User: Which surface of the target does this nanobody cover? The target is a bacterial (S)-ureidoglycine aminohydrolase cupin domain-containing protein.

Target: MAISVTSACPQSTINELGIRQWPIWTCEASTFPWTYAEQETCLLLEGEVTVKPEGGKPVRFGAGDLVVFPAGMSCIWEVHQAVRKHYRFG

Starting nanobody: EVQLVESGGGLVQPGGSLTLSCAASGFTSRYYVDAWYRQAPGKKRELVAAITSNGTTFYMDSVKGRFTISRDNAKNSVYLQMNSLRAEDTAVYYCARAVPGGRLSFSWGQGTLVTVSS

Structure prediction before any mutation:
Amino acid sequence: MAISVTSACPQSTINELGIRQWPIWTCEASTFPWTYAEQETCLLLEGEVTVKPEGGKPVRFGAGDLVVFPAGMSCIWEVHQAVRKHYRFG
Amino acid sequence: EVQLVESGGGLVQPGGSLTLSCAASGFTSRYYVDAWYRQAPGKKRELVAAITSNGTTFYMDSVKGRFTISRDNAKNSVYLQMNSLRAEDTAVYYCARAVPGGRLSFSWGQGTLVTVSS
């Protein structure tokens, strides 16, 4: 299972999934470890991030990208520029 | 809510070893990550090593192979074994716990000083 990035997520996808109704998460530039008990889908509104999954290659994404993090994944987040994103678990 | 207390810092010669301990108490989530960070004078605080609640470990490249993070659930404690210490490892070391959720929240200890010097 791998991180999925849809660059410049289409407006039609945003509307179809109802993403604008999802809660907002923000994070200043920082580096921290994380673990996913369940899948997270998020749309970045602002920021630039590299996520390095355990045993995998780093994945970079930023504003406008729709990102899916698989359940069971442990990783290191490196936030290069402050993030604001819509997110949903499950 | 979660309280973290570090211990075990001190003065050690290059090439030496030291074990840091972090005792955790208070309420916590089923899902969390414990980590050691360090901050040298004039530098930003940087991640050193982490261990998740399910036991997965991560190490930054600068310490990989020299440092080992572990946890003793019975004692509610996290440890950092530091071997082959170098002058650049000199820093205040902080224990931290991150709880996943809608808002990222870190609890921090007060720090313990490690000095690597001849």
């Amino acid at each position: 299972m791998a991180i999925s990035v849809t660059s410049a997520c289409p407006q039609s996808t945003i509307n179809e999934l109802g993403i604008r109704q999802w809660p907002i998460w923000t994070c200043e530039a920082s580096t921290f470890p994380w673990t996913y008990a369940e899948q997270e889908t998020c749309l970045l509104l602002e920021g630039e991030v590299t996520v390095k999954p355990e045993g995998g290659k780093p994945v970079r994404f930023g504003a406008g990208d729709l990102v899916v993090f698989p359940a069971g994944m442990s990783c290191i987040w490196e936030v290069h520029q402050a993030v604001r994103k819509h997110y949903r678990f499950g | 809510e979660v309280q973290l207390v570090e211990s075990g810092g001190g003065l050690v010669q290059p090439g030496g070893s030291l074990t840091l301990s972090c005792a955790a108490s208070g309420f916590t989530s089923r899902y969390y990550v414990d980590a050691w960070y360090r901050q040298a004078p004039g530098k930003k605080r940087e991640l050193v090593a982490a261990i998740t609640s399910n036991g997965t470990t991560f190490y930054m490249d600068s310490v990989k192979g020299r440092f080992t993070i572990s946890r003793d659930n019975a004692k509610n404690s996290v440890y950092l074994q530091m071997n082959s210490l170098r002058a650049e490892d000199t820093a205040v070391y902080y224990c931290a716990r991150a709880v996943p959720g809608g808002r990222l929240s870190f609890s921090w200890g007060q720090g313990t000083l490690v000095t690597v010097s001849s």

Expert: The site is mostly beta strand, with aromatic side chains among small polar ones, though the starting nanobody has no reliable placement there. All structures and outcomes come from comparing computed interfaces, and none is measured. Numbering runs sequentially along each chain, without an antibody scheme.

User: The starting design is our baseline, so its residues have no defined contacts. Should p.Phe58Asp, in CDR2, make it bind worse?

Expert: Yes, it is predicted to bind worse, and the mutation is dropped. The placement stays uncertain, so contacts cannot explain the cost of trading a ring for a charge.

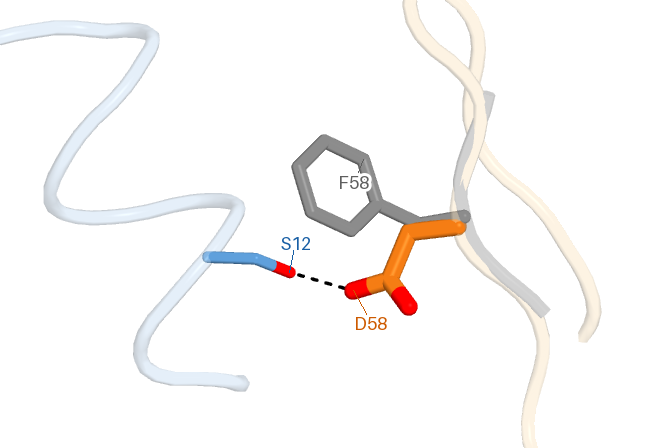
The mutation p.Phe58Asp with target Ser12, the old binder laid onto the new pose, showing the old side chain gray, the new orange and the target blue. Each close-up shows one of several predicted models, with close polar atoms joined by dashes; the text counts only contacts that most of the models share.

User: Is the binder improved by p.Tyr31Leu/p.Ala98Val/p.Gly102Asp, spanning CDR1 and CDR3?

Expert: It appears not; the prediction hardly changes, and the baseline stays. Binder Val98 rests against target Trp34, Asp102 grazes target Ile24, Trp25, Thr26 and Tyr87, and Leu31 finds no steady partner.

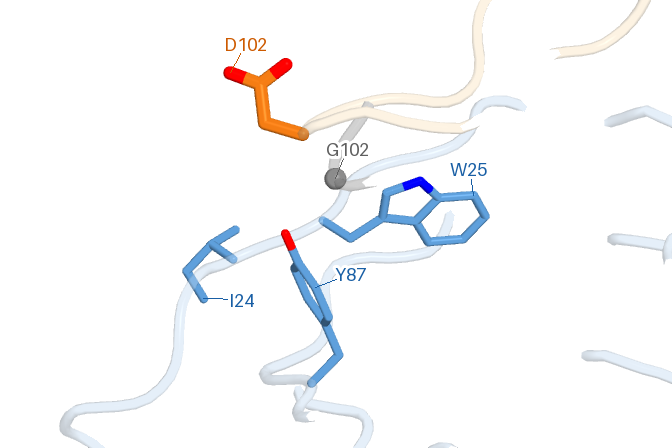
The mutation p.Gly102Asp with target Ile24, Trp25 and Tyr87.

User: Is the effect of p.Ala35Met, in CDR1, on affinity positive, negative or null?

Expert: Negative, as modelled, so alanine stays. The longer side chain may be hard to accommodate, but no dependable pose supports that guess.

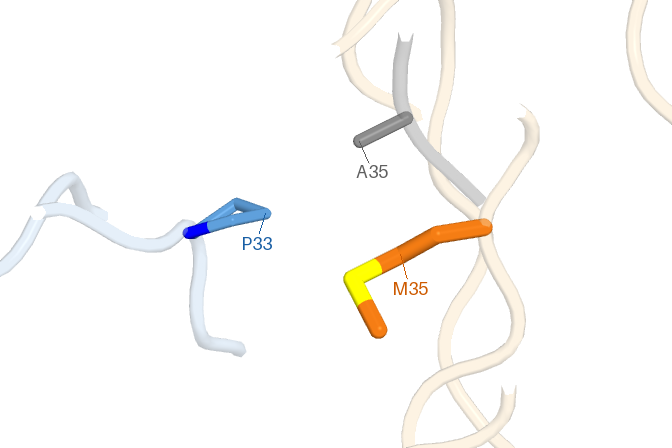
The mutation p.Ala35Met with target Pro33.

User: What would you expect p.Pro100Met, in CDR3, to do to binding?

Expert: Probably nothing. Swapping rigid proline for flexible methionine leaves the prediction level and the pose unresolved, so it is not kept.

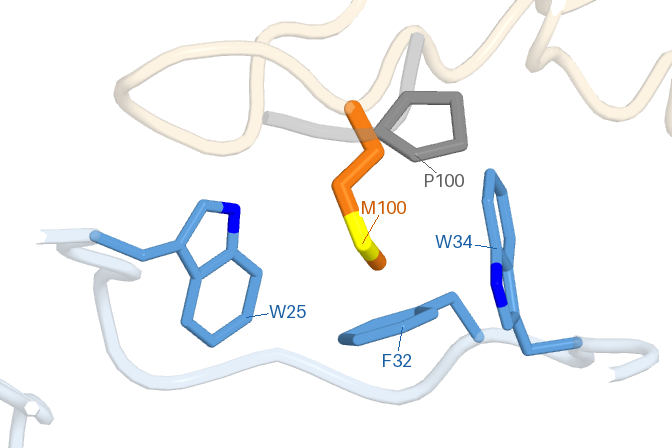
The mutation p.Pro100Met with target Trp25, Phe32 and Trp34, the old binder overlaid on the new pose.

User: Is the p.Gly102Val variant, also in CDR3, a poorer binder than the baseline?

Expert: No, it is predicted to be equivalent. Adding a branched side chain does not settle the placement, and glycine stays.

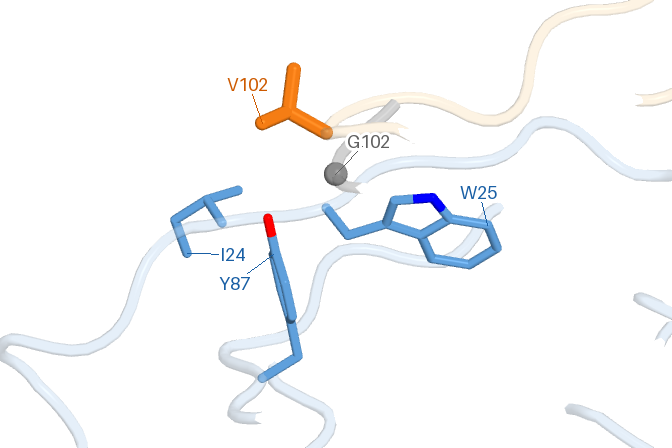
The mutation p.Gly102Val with target Ile24, Trp25 and Tyr87.

User: Choose a label for p.Thr56His/p.Phe58His/p.Gly102Met, in CDR2 and CDR3: beneficial, detrimental or neutral.

Expert: Neutral in the prediction, and not retained. Binder His56 meets target Glu54, His58 lies against target Ile76, and Met102 brushes target Tyr87 and Phe89, all without a net gain.

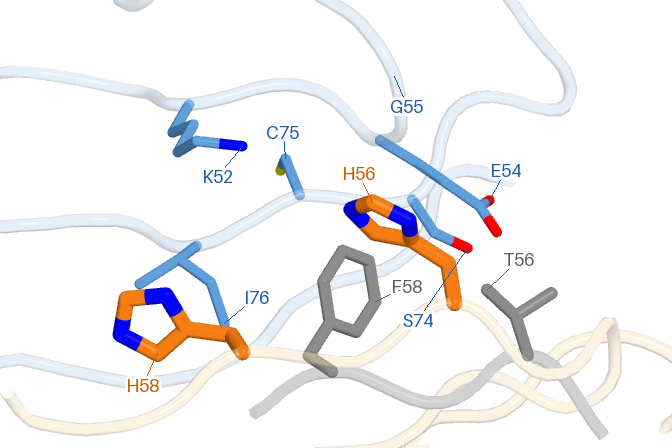
The mutations p.Thr56His/p.Phe58His with target Lys52, Glu54, Ser74 and Ile76.

User: Should p.Phe58Tyr bind worse than the baseline?

Expert: No, about the same is expected, and the baseline stands. Keeping the ring may be why tyrosine is tolerated where aspartate is not, though the pose remains uncertain.

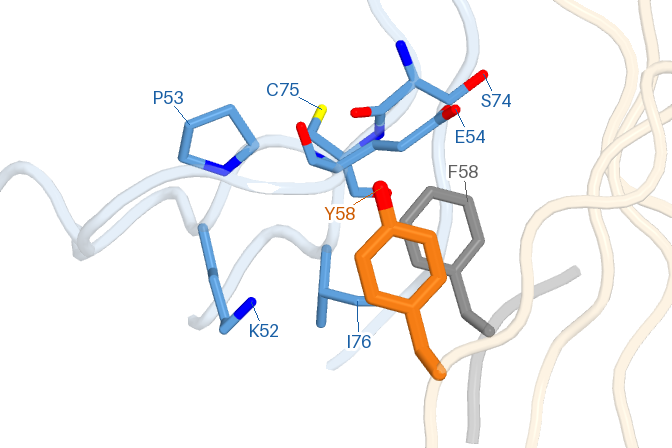
The mutation p.Phe58Tyr with target Glu54, Ser74, Cys75 and Ile76.

User: Does p.Phe106Val, in CDR3, improve the binder?

Expert: It appears not; predicted binding is much the same, so it is set aside. Without a settled pose, the ring's role is unclear.

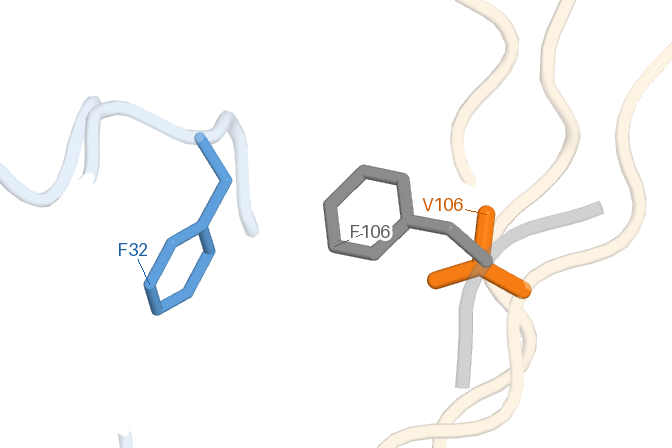
The mutation p.Phe106Val with target Phe32.

User: Binder Thr56, in CDR2, likewise has no defined partner. Is the effect of p.Thr56Ile positive, negative or null?

Expert: Positive, as predicted affinity rises, and this becomes the baseline. Binder Ile56 packs against target Glu54 and Ser74. Replacing a hydroxyl with more hydrocarbon plausibly helps CDR2 seat against them.

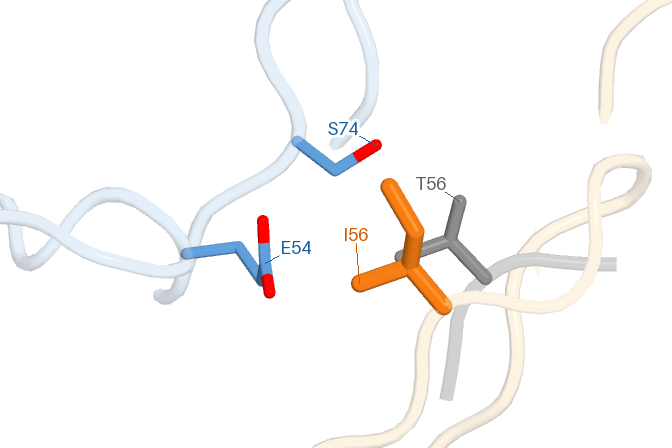
The mutation p.Thr56Ile with target Glu54 and Ser74.

User: Binder Val33, in CDR1, now sits against target Pro33, Trp34 and Thr35. What would p.Val33Asp do to binding?

Expert: Probably weaken it, according to the prediction, so valine stays. The defined pose is lost, perhaps because burying a charge against proline and tryptophan is costly.

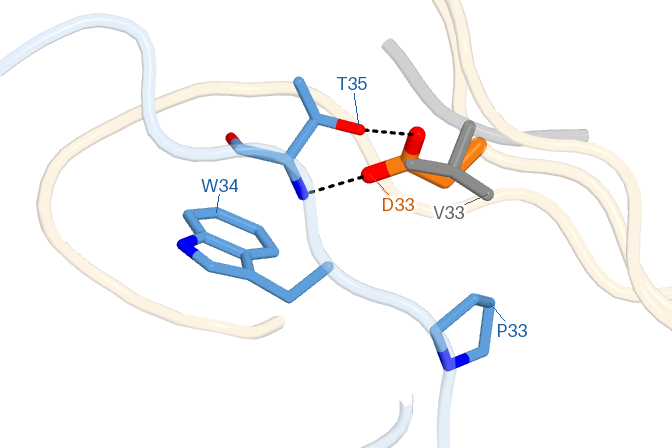
The mutation p.Val33Asp with target Pro33, Trp34 and Thr35.

User: Consider p.Tyr32Val/p.Phe58Tyr/p.Arg103Asn, one mutation per CDR. Binder Tyr32 grazes target Thr35, Phe58 covers target Glu54, Ser74, Cys75 and Ile76, and Arg103 brushes target Trp25. Is this a poorer binder?

Expert: Yes, it is predicted to be far poorer, and is discarded. No reliable placement survives. Tyrosine at 58 is tolerated in the starting design, but that is a different background, so this step cannot single out a culprit.

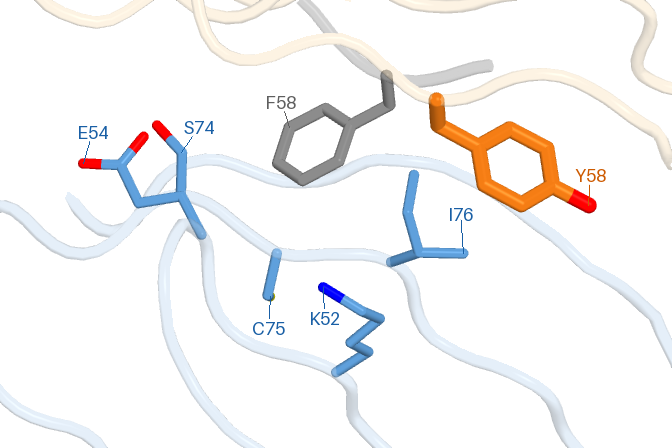
The mutation p.Phe58Tyr with target Lys52, Glu54, Ser74, Cys75 and Ile76.

User: Binder Ala98, in CDR3, only just reaches target Trp34. Is p.Ala98Ile beneficial, detrimental or neutral?

Expert: Beneficial in the model, and it joins the baseline. Ile98 itself only skims target Phe32 and Pro33, but the pose shifts. Binder Ile56 moves from target Glu54 and Ser74 to Thr35, Phe58 gains target Pro33, and the Gly101 backbone hydrogen-bonds to target Trp25, while binder Tyr31 leaves target Ala37. The added bulk probably helps by reseating the nanobody.

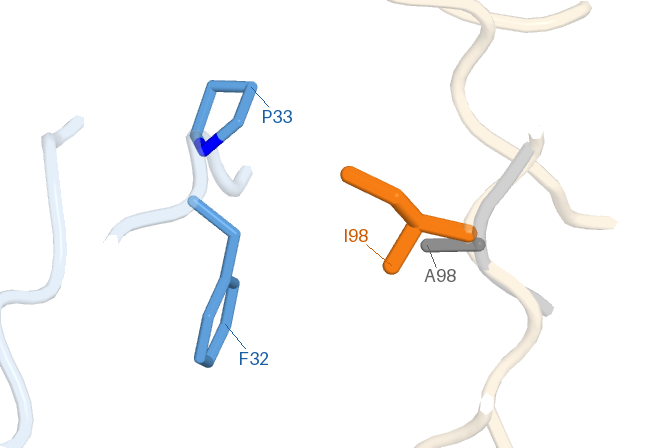
The mutation p.Ala98Ile with target Phe32 and Pro33, the old binder overlaid on the new pose.

User: Binder Phe58 now contacts target Pro33, Trp34 and Ser74. Should p.Phe58Leu bind worse?

Expert: Yes, it is predicted to be worse than the baseline, which stays. Leucine keeps only target Ser74, suggesting that in this pose it cannot span the same surface as the ring.

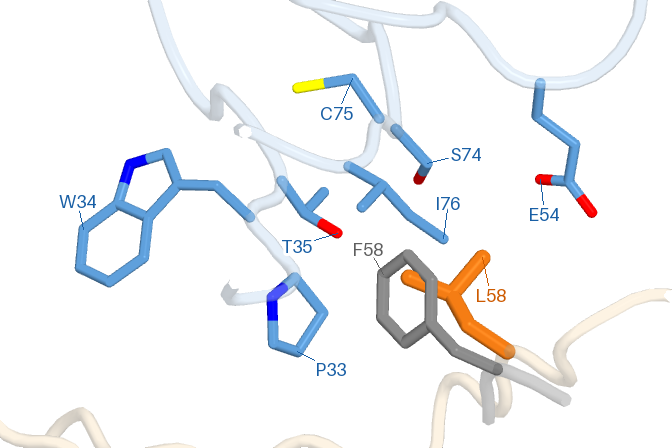
The mutation p.Phe58Leu with target Pro33, Trp34, Ser74 and neighbours.

User: Binder Pro100 leans on target Trp34. Is p.Pro100Ser an improvement?

Expert: It appears not; computed binding holds level, and the baseline is unchanged. Serine keeps target Trp34 and hydrogen-bonds to Trp25, while binder Phe58 gains target Cys75. However, binder Gly101 loses its bond to target Trp25 and Phe106 leaves target Phe32, so gains and losses may cancel.

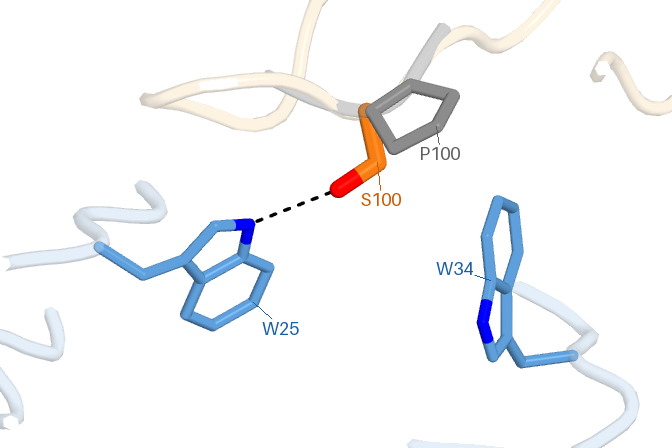
The mutation p.Pro100Ser with target Trp25 and Trp34.

User: Binder Val99, in CDR3, has no steady target contact. Is the effect of p.Val99Gly positive, negative or null?

Expert: Strongly negative in the prediction, so valine stays. Glycine grazes target Trp34, and binder Tyr31, Thr52 and Phe58 gain contacts. Yet the backbone hydrogen bonds from binder Gly101 and Gly102 to target Trp25 and Thr26 vanish, and binder Ile56 leaves target Thr35. Valine probably holds the loop in a shape that flexible glycine cannot maintain.

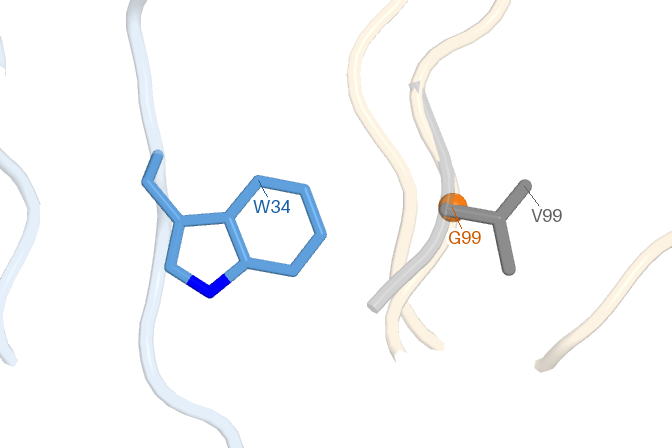
The mutation p.Val99Gly with target Trp34, the old binder overlaid on the new pose.

User: What would you expect from p.Phe58Leu/p.Pro100Gly/p.Gly102Tyr? Binder Phe58 touches target Pro33, Trp34 and Ser74, Pro100 rests on target Trp34, and Gly102 pairs backbones with target Thr26.

Expert: Much stronger predicted binding, making this the baseline. Binder Leu58 now nestles against target Glu54, Cys75 and Ile76, Gly100 skims target Trp34, and Tyr102 keeps the backbone bond. Binder Tyr31, Leu47 and Thr52 gain target Ala37, Phe32 and Thr35 respectively. Binder Ile56 loses target Thr35, and Leu104 loses its backbone bond to target Thr26 and its contact with Cys27.

Since leucine alone is unfavourable, the CDR3 changes may allow a fit that suits it, but no single mutation can take the credit.

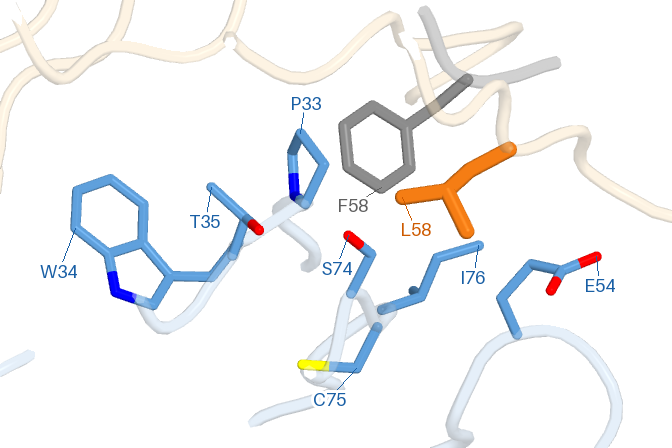
The mutation p.Phe58Leu with target Pro33, Trp34, Thr35, Glu54, Ser74, Cys75 and Ile76.

User: Which design is best overall?

Expert: The one carrying p.Thr56Ile/p.Phe58Leu/p.Ala98Ile/p.Pro100Gly/p.Gly102Tyr. It has a confidently modelled interface and is predicted to bind far better than the start.

Final nanobody: EVQLVESGGGLVQPGGSLTLSCAASGFTSRYYVDAWYRQAPGKKRELVAAITSNGITLYMDSVKGRFTISRDNAKNSVYLQMNSLRAEDTAVYYCARIVGGYRLSFSWGQGTLVTVSS

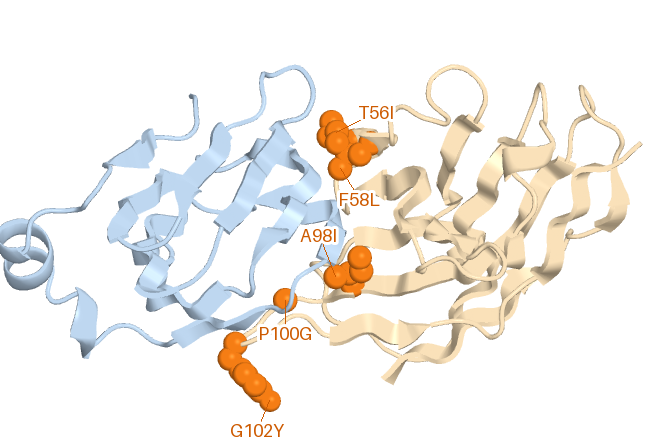
The whole final complex, target pale blue and binder pale orange, with side chains that differ from the start as orange spheres.

User: What does this target want from a binder?

Expert: The predictions favour nonpolar side chains over its aromatic strands: binder Val33 and Ile98 on target Pro33 and Trp34, and binder Leu104 on target Trp25, Phe32 and Trp34. Alongside, they favour binder Ile56 on target Ser74, with binder Leu47, Leu58 and Met60 around target Ile76. Leucine at 58 is favoured only in company with the changes at 100 and 102; without them, phenylalanine does better.

The modelled hydrogen bonds all involve backbone, linking binder Gly101 to target Trp25, binder Tyr102 to target Thr26, and framework Tyr37 to target Thr31. Loop shape therefore seems to matter, which argues for keeping binder Val99 despite its lack of direct contact.

In the backgrounds tried, the predictions disfavour aspartate at binder positions 33 and 58, methionine at 35, glycine at 99, and the combination p.Tyr32Val/p.Phe58Tyr/p.Arg103Asn.